Biochemist: What surface does this nanobody cover on its target, an excisionase-family DNA binding domain protein from Caldicellulosiruptor?

Structural biologist: A hydrophobic patch on helices and adjoining loops, with an acidic edge. All structures and binding outcomes here are computed, not measured.

Biochemist: Here are the sequences, numbered sequentially rather than by an antibody scheme.

Target: MEKEVLNFEEAAEFLEISTKTLNQILKDEDMPARKIGREWRFSKHALLDWLGRGSSKDYFKNQTISRFEETRKGKTENLISHAKEILDTISREKSITIEDRKFDFPDNVEMEVKIKKRSDSIKFELEFEWQTDEKGEIESEE

Starting binder: QVQLVESGGGLVQAEGSLRLSCLVSGDFSSFLLIGWYRQAPGKQREFVARITLYLALKYADSVRGRFTISKDNSKKTLYLQMGSLQPEDTAVYYCRLIAKDDYWGQGTQVTVSS

Computed backbone of the complex, before any changes:
Amino acid sequence: MEKEVLNFEEAAEFLEISTKTLNQILKDEDMPARKIGREWRFSKHALLDWLGRGSSKDYFKNQTISRFEETRKGKTENLISHAKEILDTISREKSITIEDRKFDFPDNVEMEVKIKKRSDSIKFELEFEWQTDEKGEIESEE
Amino acid sequence: QVQLVESGGGLVQAEGSLRLSCLVSGDFSSFLLIGWYRQAPGKQREFVARITLYLALKYADSVRGRFTISKDNSKKTLYLQMGSLQPEDTAVYYCRLIAKDDYWGQGTQVTVSS
């Protein structure tokens, strides 16, 4: 069976480079990789695309830089009520505060509604997303 | 083993052109990445352009449209054609070849006067 996801040593072998060289590339180039704890993971397809497409790496661009979150458990009706309060605050104030950090909403956003079905769970997601500049300010659409 | 020797640097006026060459001793046909980096005075070394083993090209945003990377396998030479040069392009330019091991040249100075 052909392995698709590689660890550090397997990725070096796949690319026919030393592990020292792979470590340097991870510092100097935008190689697609994901770090889970202290271990690197590589997708063969992502590596081959990176080598053939000139280097834009979706895996690094999609990596979470900071996380501000709130988690609740309880009865569905109470949690839905709480979610409505959050949405009302966003509509009224055009912002949300989580862990004492305020995030402003732009006039236009992208919204997605997703269902992800797995062998032992179902996840419902409602997502709002917008682009920012390198300083984290809202980016104008063109 | 692999040795890299850059040449073609020099002094040029703004809006001018230069072509850098990097002669590769050893196996030129079995690299993962080959390309150019540069280091301006007082700054960190930065990426300029590179070619992958599948011949895919990448350029730094600051040089896209002005610089062209290419190679000639028969001469075992990597090139960087630099056009529309600006004083901000002043730097030592380094050739880099990544194969099993990571190889760097000694660099060639490019100076762009205003």

The first round swaps binder residues Thr52Leu, Leu53Lys and Lys100Arg. Thr52 hydrogen-bonds to target Leu51's backbone, Leu53 grazes that residue, and Lys100's backbone bonds to target Ser18 and Thr21. Should we expect to keep, gain or lose binding?

Structural biologist: Likely gain, making this the current lead. The pose shifts: Leu52 rests against target Trp50 and Leu51, Lys53 hardly engages, and Arg100 keeps the backbone bonds. Binder Leu55 also reaches target Ser56 and Tyr59. Added hydrophobic contact may help, though no swap is isolated.

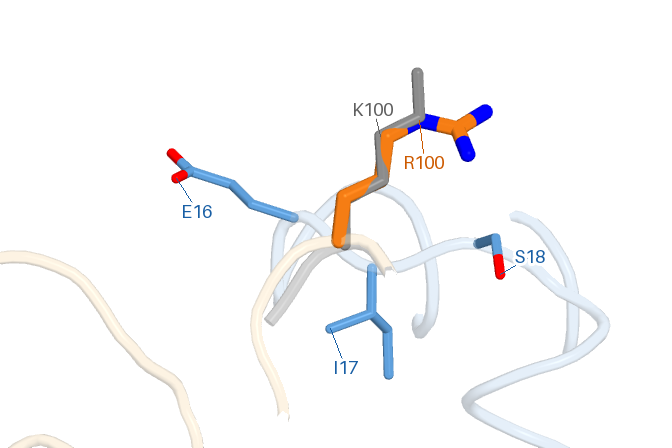
Lys100Arg near target Glu16, Ile17 and Ser18, with the old side chain gray, the new orange and target residues blue. Each close-up shows one of several predicted models, with close polar atoms joined by dashes; the description keeps to bonds found in a majority of the models.

Biochemist: Next come Leu32Met, Leu55Val and Arg96Ala. Leu32 touches target Leu15, Ile17 and Leu51; Leu55 meets target Ser56, Tyr59 and Phe60; Arg96 pairs with target Asp28 and Glu29. Would this beat the current lead?

Structural biologist: It is predicted to fall far short, with no reliable placement. Removing salt bridges while reshaping hydrophobic contacts may be too much.

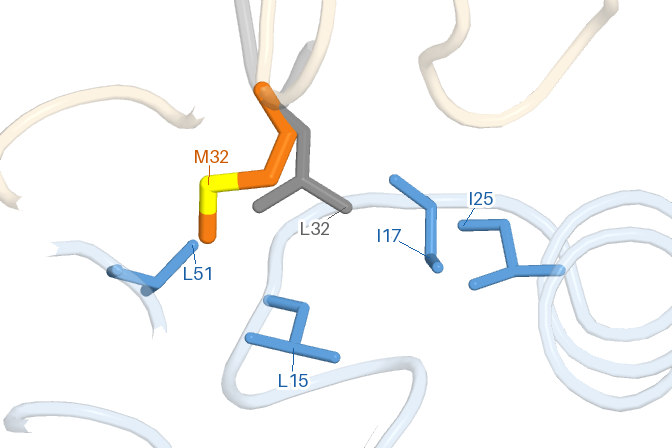
Leu32Met overlaid on the earlier pose, near target Leu15, Ile17 and Leu51.

Biochemist: Do Leu33His, Tyr54His and Leu57Gly improve recognition? Leu33 touches target Glu29, Tyr54 covers target Leu51, Gly52 and Arg53, and Leu57 meets target Tyr59.

Structural biologist: No, predicted recognition worsens greatly, and the binding position is uncertain. Histidine is more polar and glycine has no side chain, so hydrophobic packing probably suffers.

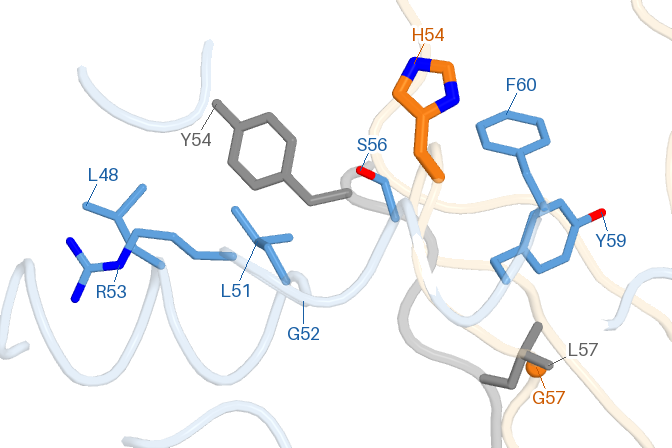
Tyr54His and Leu57Gly overlaid on the earlier pose, near target Leu51 and Tyr59.

Biochemist: What consequence do Arg50Lys, Leu52Trp and Leu55Phe have? Arg50 pairs with target Asp30, Leu52 sits against target Trp50 and Leu51, and Leu55 against target Tyr59 and its neighbours.

Structural biologist: Modelled binding becomes much weaker, without a dependable pose. The larger rings could crowd the interface.

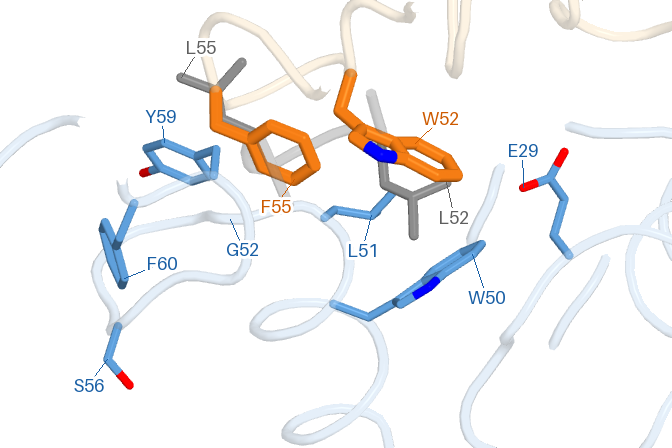
Leu52Trp and Leu55Phe near target Trp50, Leu51 and Tyr59.

Biochemist: Is a Leu52Asp, Ala99Arg variant worse than the current lead? Leu52 has that same packing, while Ala99 skims target Glu16, Ile17 and Thr21.

Structural biologist: Yes, it is predicted to be worse. Asp52 touches only target Leu51, Arg99 stays peripheral, and binder Arg50 loses its salt bridge. A carboxylate probably suits this hydrophobic spot poorly.

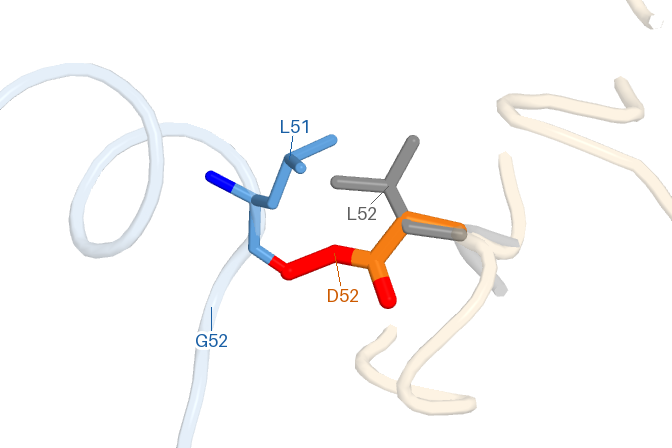
Leu52Asp near target Leu51 and Gly52.

Biochemist: What happens with Arg100Ser, Asp101Asn and Asp102Tyr? Arg100's backbone bonds to target Ser18 and Thr21, and both aspartates brush Thr21.

Structural biologist: Expected binding gets far weaker, and no convincing complex emerges. The old contacts don't explain why, since serine could keep those backbone bonds.

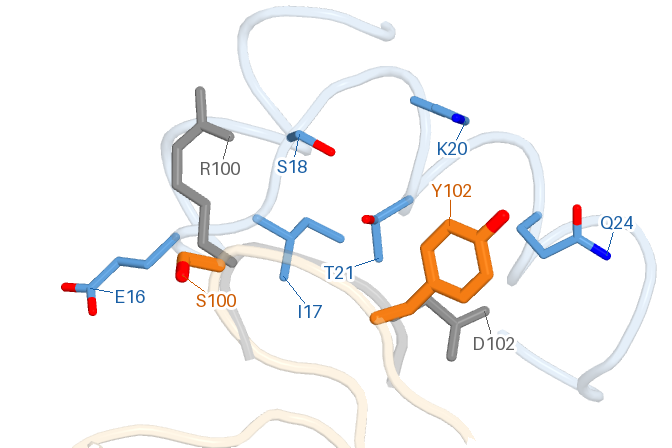
Arg100Ser and Asp102Tyr overlaid on the earlier pose, near target Ser18, Thr21 and Gln24.

Biochemist: Leu52Gly and Leu57Val trim side chains touching target Trp50 and Leu51, and target Tyr59, respectively. Is binding expected to hold, rise or fall?

Structural biologist: Likely fall. In a shifted pose, Gly52 only grazes target Leu51, while Val57 and binder Leu55 both lose target Tyr59. Reduced packing is a plausible cause.

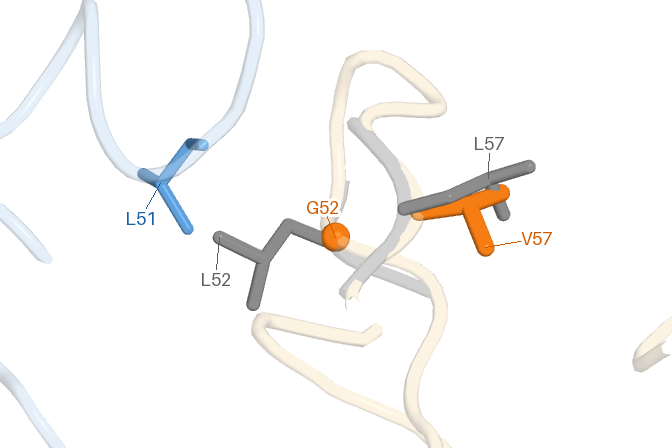
Leu52Gly and Leu57Val, with target Leu51.

Biochemist: Would Arg50Asn with Tyr54Arg beat the current lead? Arg50 pairs with target Asp30, and Tyr54 covers target Leu51 through Arg53.

Structural biologist: Probably not; its predicted binding is weaker. The pose moves, and Asn50 hydrogen-bonds to target Glu29. Arg54 still packs, but lies near target Arg53. Losing a salt bridge and bringing like charges together could both hurt.

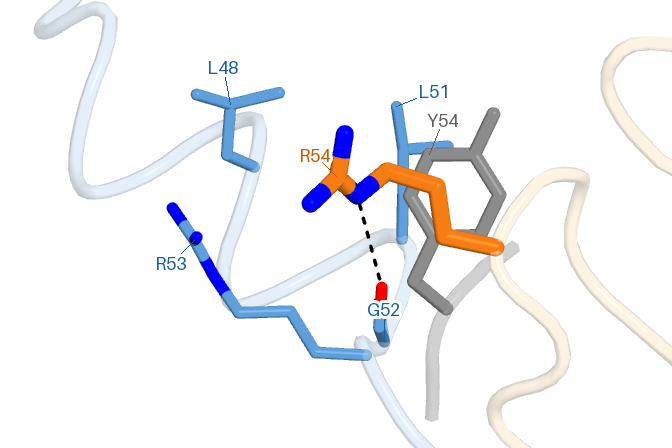
Tyr54Arg near target Leu48, Leu51, Gly52 and Arg53.

Biochemist: Do Leu33His and Tyr54His alone improve recognition? Again, the old residues touch target Glu29 and the Leu51 stretch.

Structural biologist: No, computed recognition is far worse, with no trustworthy pose. The pair does this without Leu57Gly, though either histidine could be responsible.

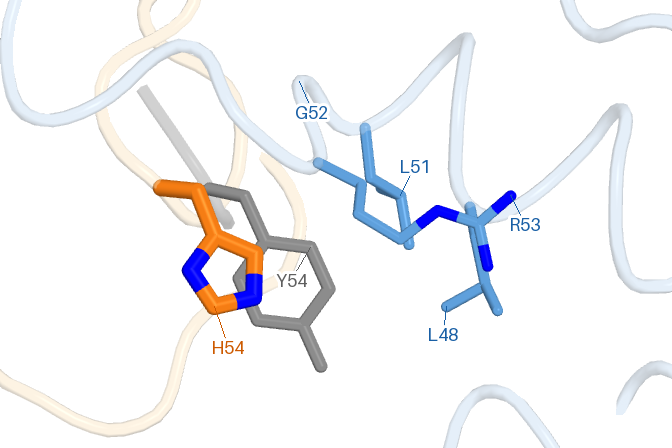
Tyr54His overlaid on the earlier pose, near target Leu48, Leu51 and Arg53.

Biochemist: What follows from Tyr54Phe, Leu57Thr and Arg100Lys? The old residues contact the target's Leu51 stretch, Tyr59, and Ser18 with Thr21, respectively.

Structural biologist: Predicted binding becomes much weaker, and the placement is unresolved. Small, polar threonine may cover target Tyr59 poorly, but its effect isn't isolated.

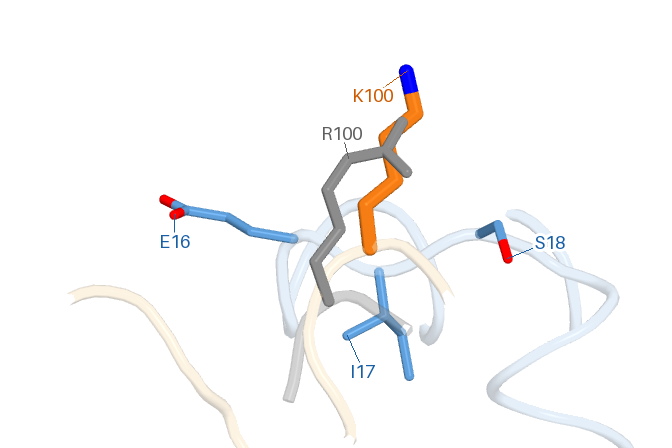
Arg100Lys near target Glu16, Ile17 and Ser18.

Biochemist: Is an Arg50Asn, Ile51Ala, Leu55Phe variant worse than the current lead? Arg50 pairs with target Asp30, binder Ile51 brushes target Tyr59, and Leu55 lies against it.

Structural biologist: Yes, worse in the prediction. The binder shifts, Asn50 hydrogen-bonds to target Glu29, Ala51 makes no lasting contact, and Phe55 merely skims target Leu51. Binder Leu57 leaves target Tyr59 too. Losing that packing and the salt bridge probably matters.

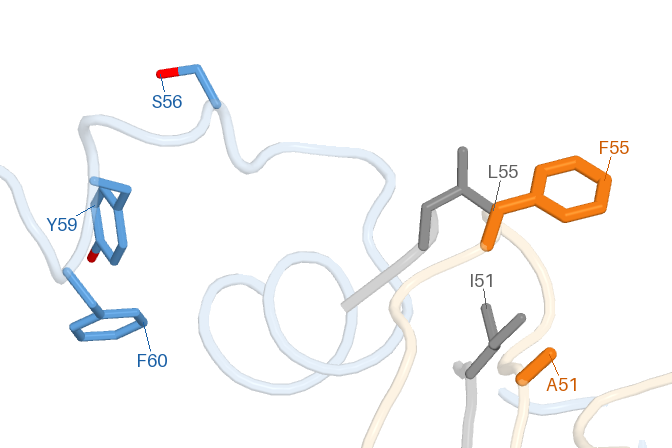
Ile51Ala and Leu55Phe, with target Ser56, Tyr59 and Phe60.

Biochemist: What if we go with Leu52Ser and Tyr54Phe? Leu52 touches target Trp50 and Leu51, and Tyr54 the Leu51 stretch.

Structural biologist: Predicted binding improves, and this becomes the current lead. The pose adjusts, Ser52 hydrogen-bonds to target Leu51's backbone, Phe54 reaches target Leu48, and binder Leu33 picks up target Trp50. Serine's bond may offset its smaller size, while position 54 apparently needs no hydroxyl.

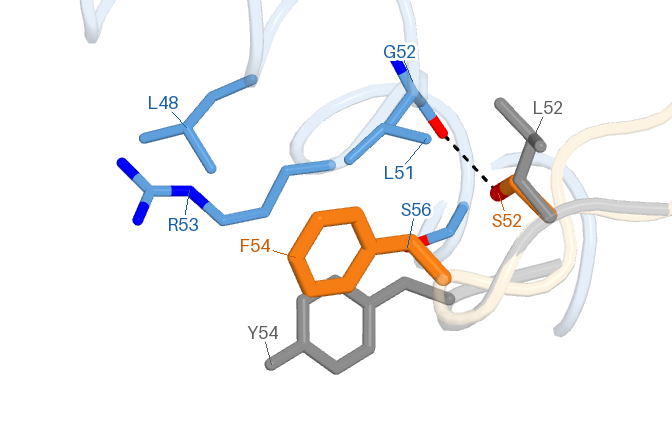
Leu52Ser and Tyr54Phe near target Leu48, Leu51, Gly52 and Arg53.

Biochemist: Now Arg100Tyr and Asp102Ser. Arg100 has its backbone bonds to target Ser18 and Thr21, and Asp102 sits near the like-charged target Asp28. Do we expect to keep, gain or lose binding?

Structural biologist: Likely lose. The pose shifts, yet Tyr100 keeps those bonds and leans on target Ile17 and Ser18, while Ser102 brushes target Thr21 and Gln24. These contacts don't explain the decline.

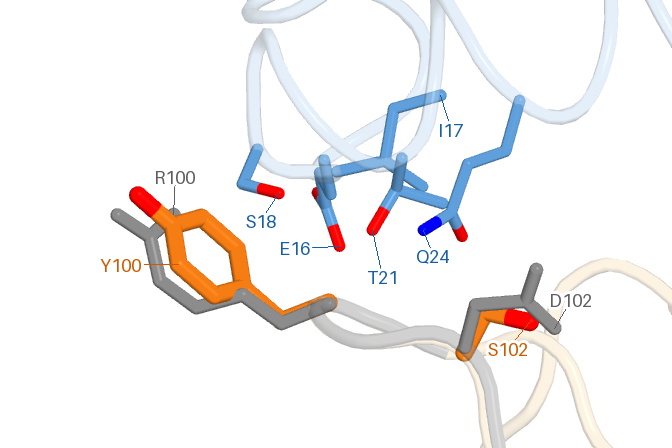
Arg100Tyr and Asp102Ser near target Ile17, Ser18, Thr21 and Gln24.

Biochemist: Would Leu57Trp, Arg96Tyr and Ile98Phe beat the current lead? Leu57 touches target Tyr59, Arg96 pairs with target Asp28, and Ile98 meets target Ile25.

Structural biologist: The prediction falls far short, with no credible pose. The rings may not fit, and tyrosine cannot replace the salt bridge.

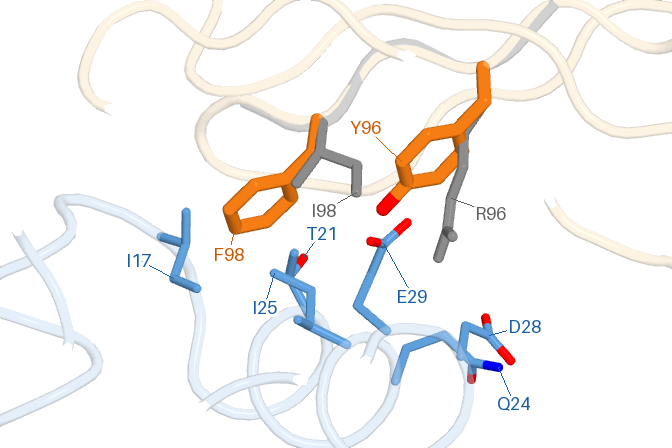
Arg96Tyr and Ile98Phe overlaid on the earlier pose, near target Ile25, Asp28 and Glu29.

Biochemist: Do Arg50Ile, Leu57Phe and Tyr59His improve recognition? Arg50 now pairs with target Glu29, Leu57 touches target Tyr59, and the binder's own Tyr59 has no consistent contact.

Structural biologist: No, modelled recognition worsens sharply, leaving the pose uncertain. Isoleucine offers the acidic edge no charge partner, which may contribute.

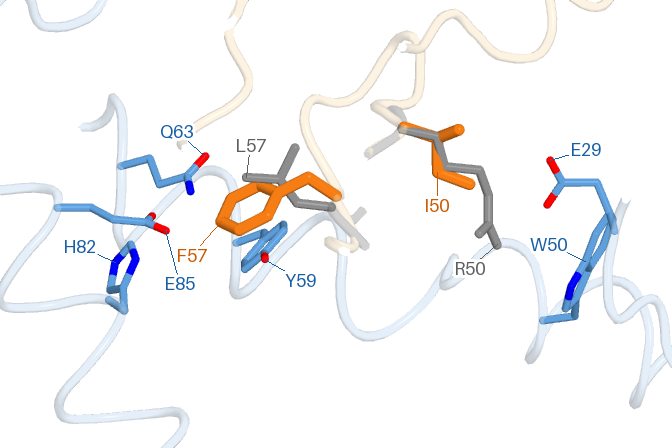
Arg50Ile and Leu57Phe overlaid on the earlier pose, near target Glu29, Trp50 and Tyr59.

Biochemist: What consequence do Arg50Lys, Ser52Leu and Asp102Asn have? Arg50 pairs with target Glu29, Ser52 bonds to target Leu51, and Asp102 lies near target Asp28.

Structural biologist: Predicted binding becomes stronger, so these swaps are kept. Lys50 bridges target Glu29 and Asp30, Leu52 regains target Trp50, and Asn102's backbone bonds to target Thr21. Better charge matching may help, though the credit is shared.

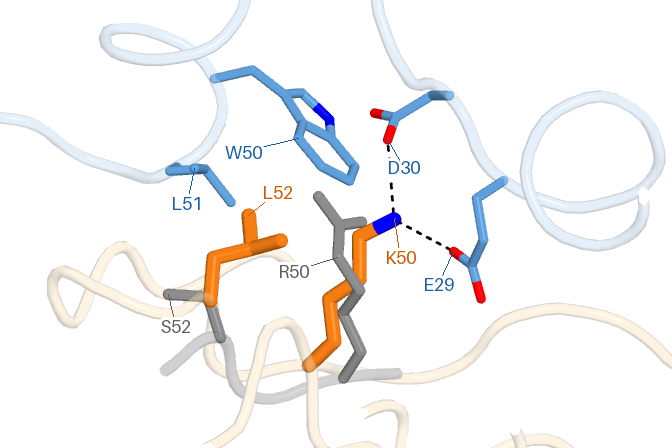
Arg50Lys and Ser52Leu near target Glu29, Asp30, Trp50 and Leu51.

Biochemist: Which design is best overall?

Structural biologist: That last one, carrying Arg50Lys, Thr52Leu, Leu53Lys, Tyr54Phe, Lys100Arg and Asp102Asn. It is predicted to bind far better than the start, with moderate confidence in the interface.

Final binder: QVQLVESGGGLVQAEGSLRLSCLVSGDFSSFLLIGWYRQAPGKQREFVAKILKFLALKYADSVRGRFTISKDNSKKTLYLQMGSLQPEDTAVYYCRLIARDNYWGQGTQVTVSS

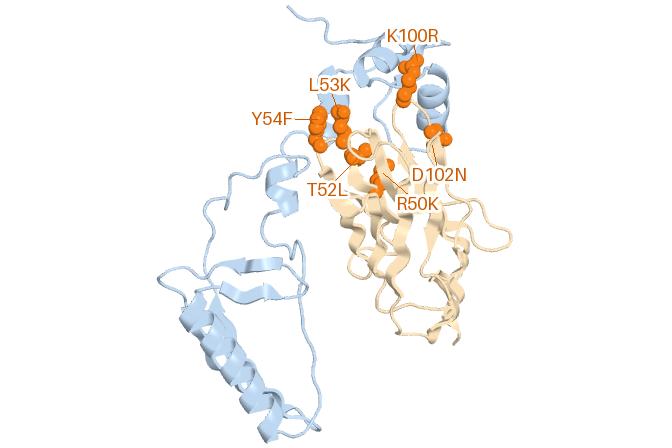
The final complex, with the target pale blue, the binder pale orange and changed side chains as orange spheres.

Biochemist: So what does this target want?

Structural biologist: The predictions favor a hydrophobic centre: binder Leu32, Leu33, Leu52 and Phe54 around target Trp50 and Leu51, Ile98 on target Ile25, and Leu55 and Leu57 on target Tyr59. Serine also serves at 52, apparently through its hydrogen bond.

At the target's acidic Asp28, Glu29 and Asp30, they favor positive side chains at binder 50, 58 and 96, with Tyr37 bonding to Glu29 and neutral asparagine at 102. Arg100 holds target Ser18 and Thr21 through its backbone.

The swaps were tested in groups, so the cautions are tentative. Avoid removing the charge at 50 or 96, putting aspartate, glycine or tryptophan at 52, arginine at 54 or histidines at 33 and 54, and replacing the leucines at 55 and 57.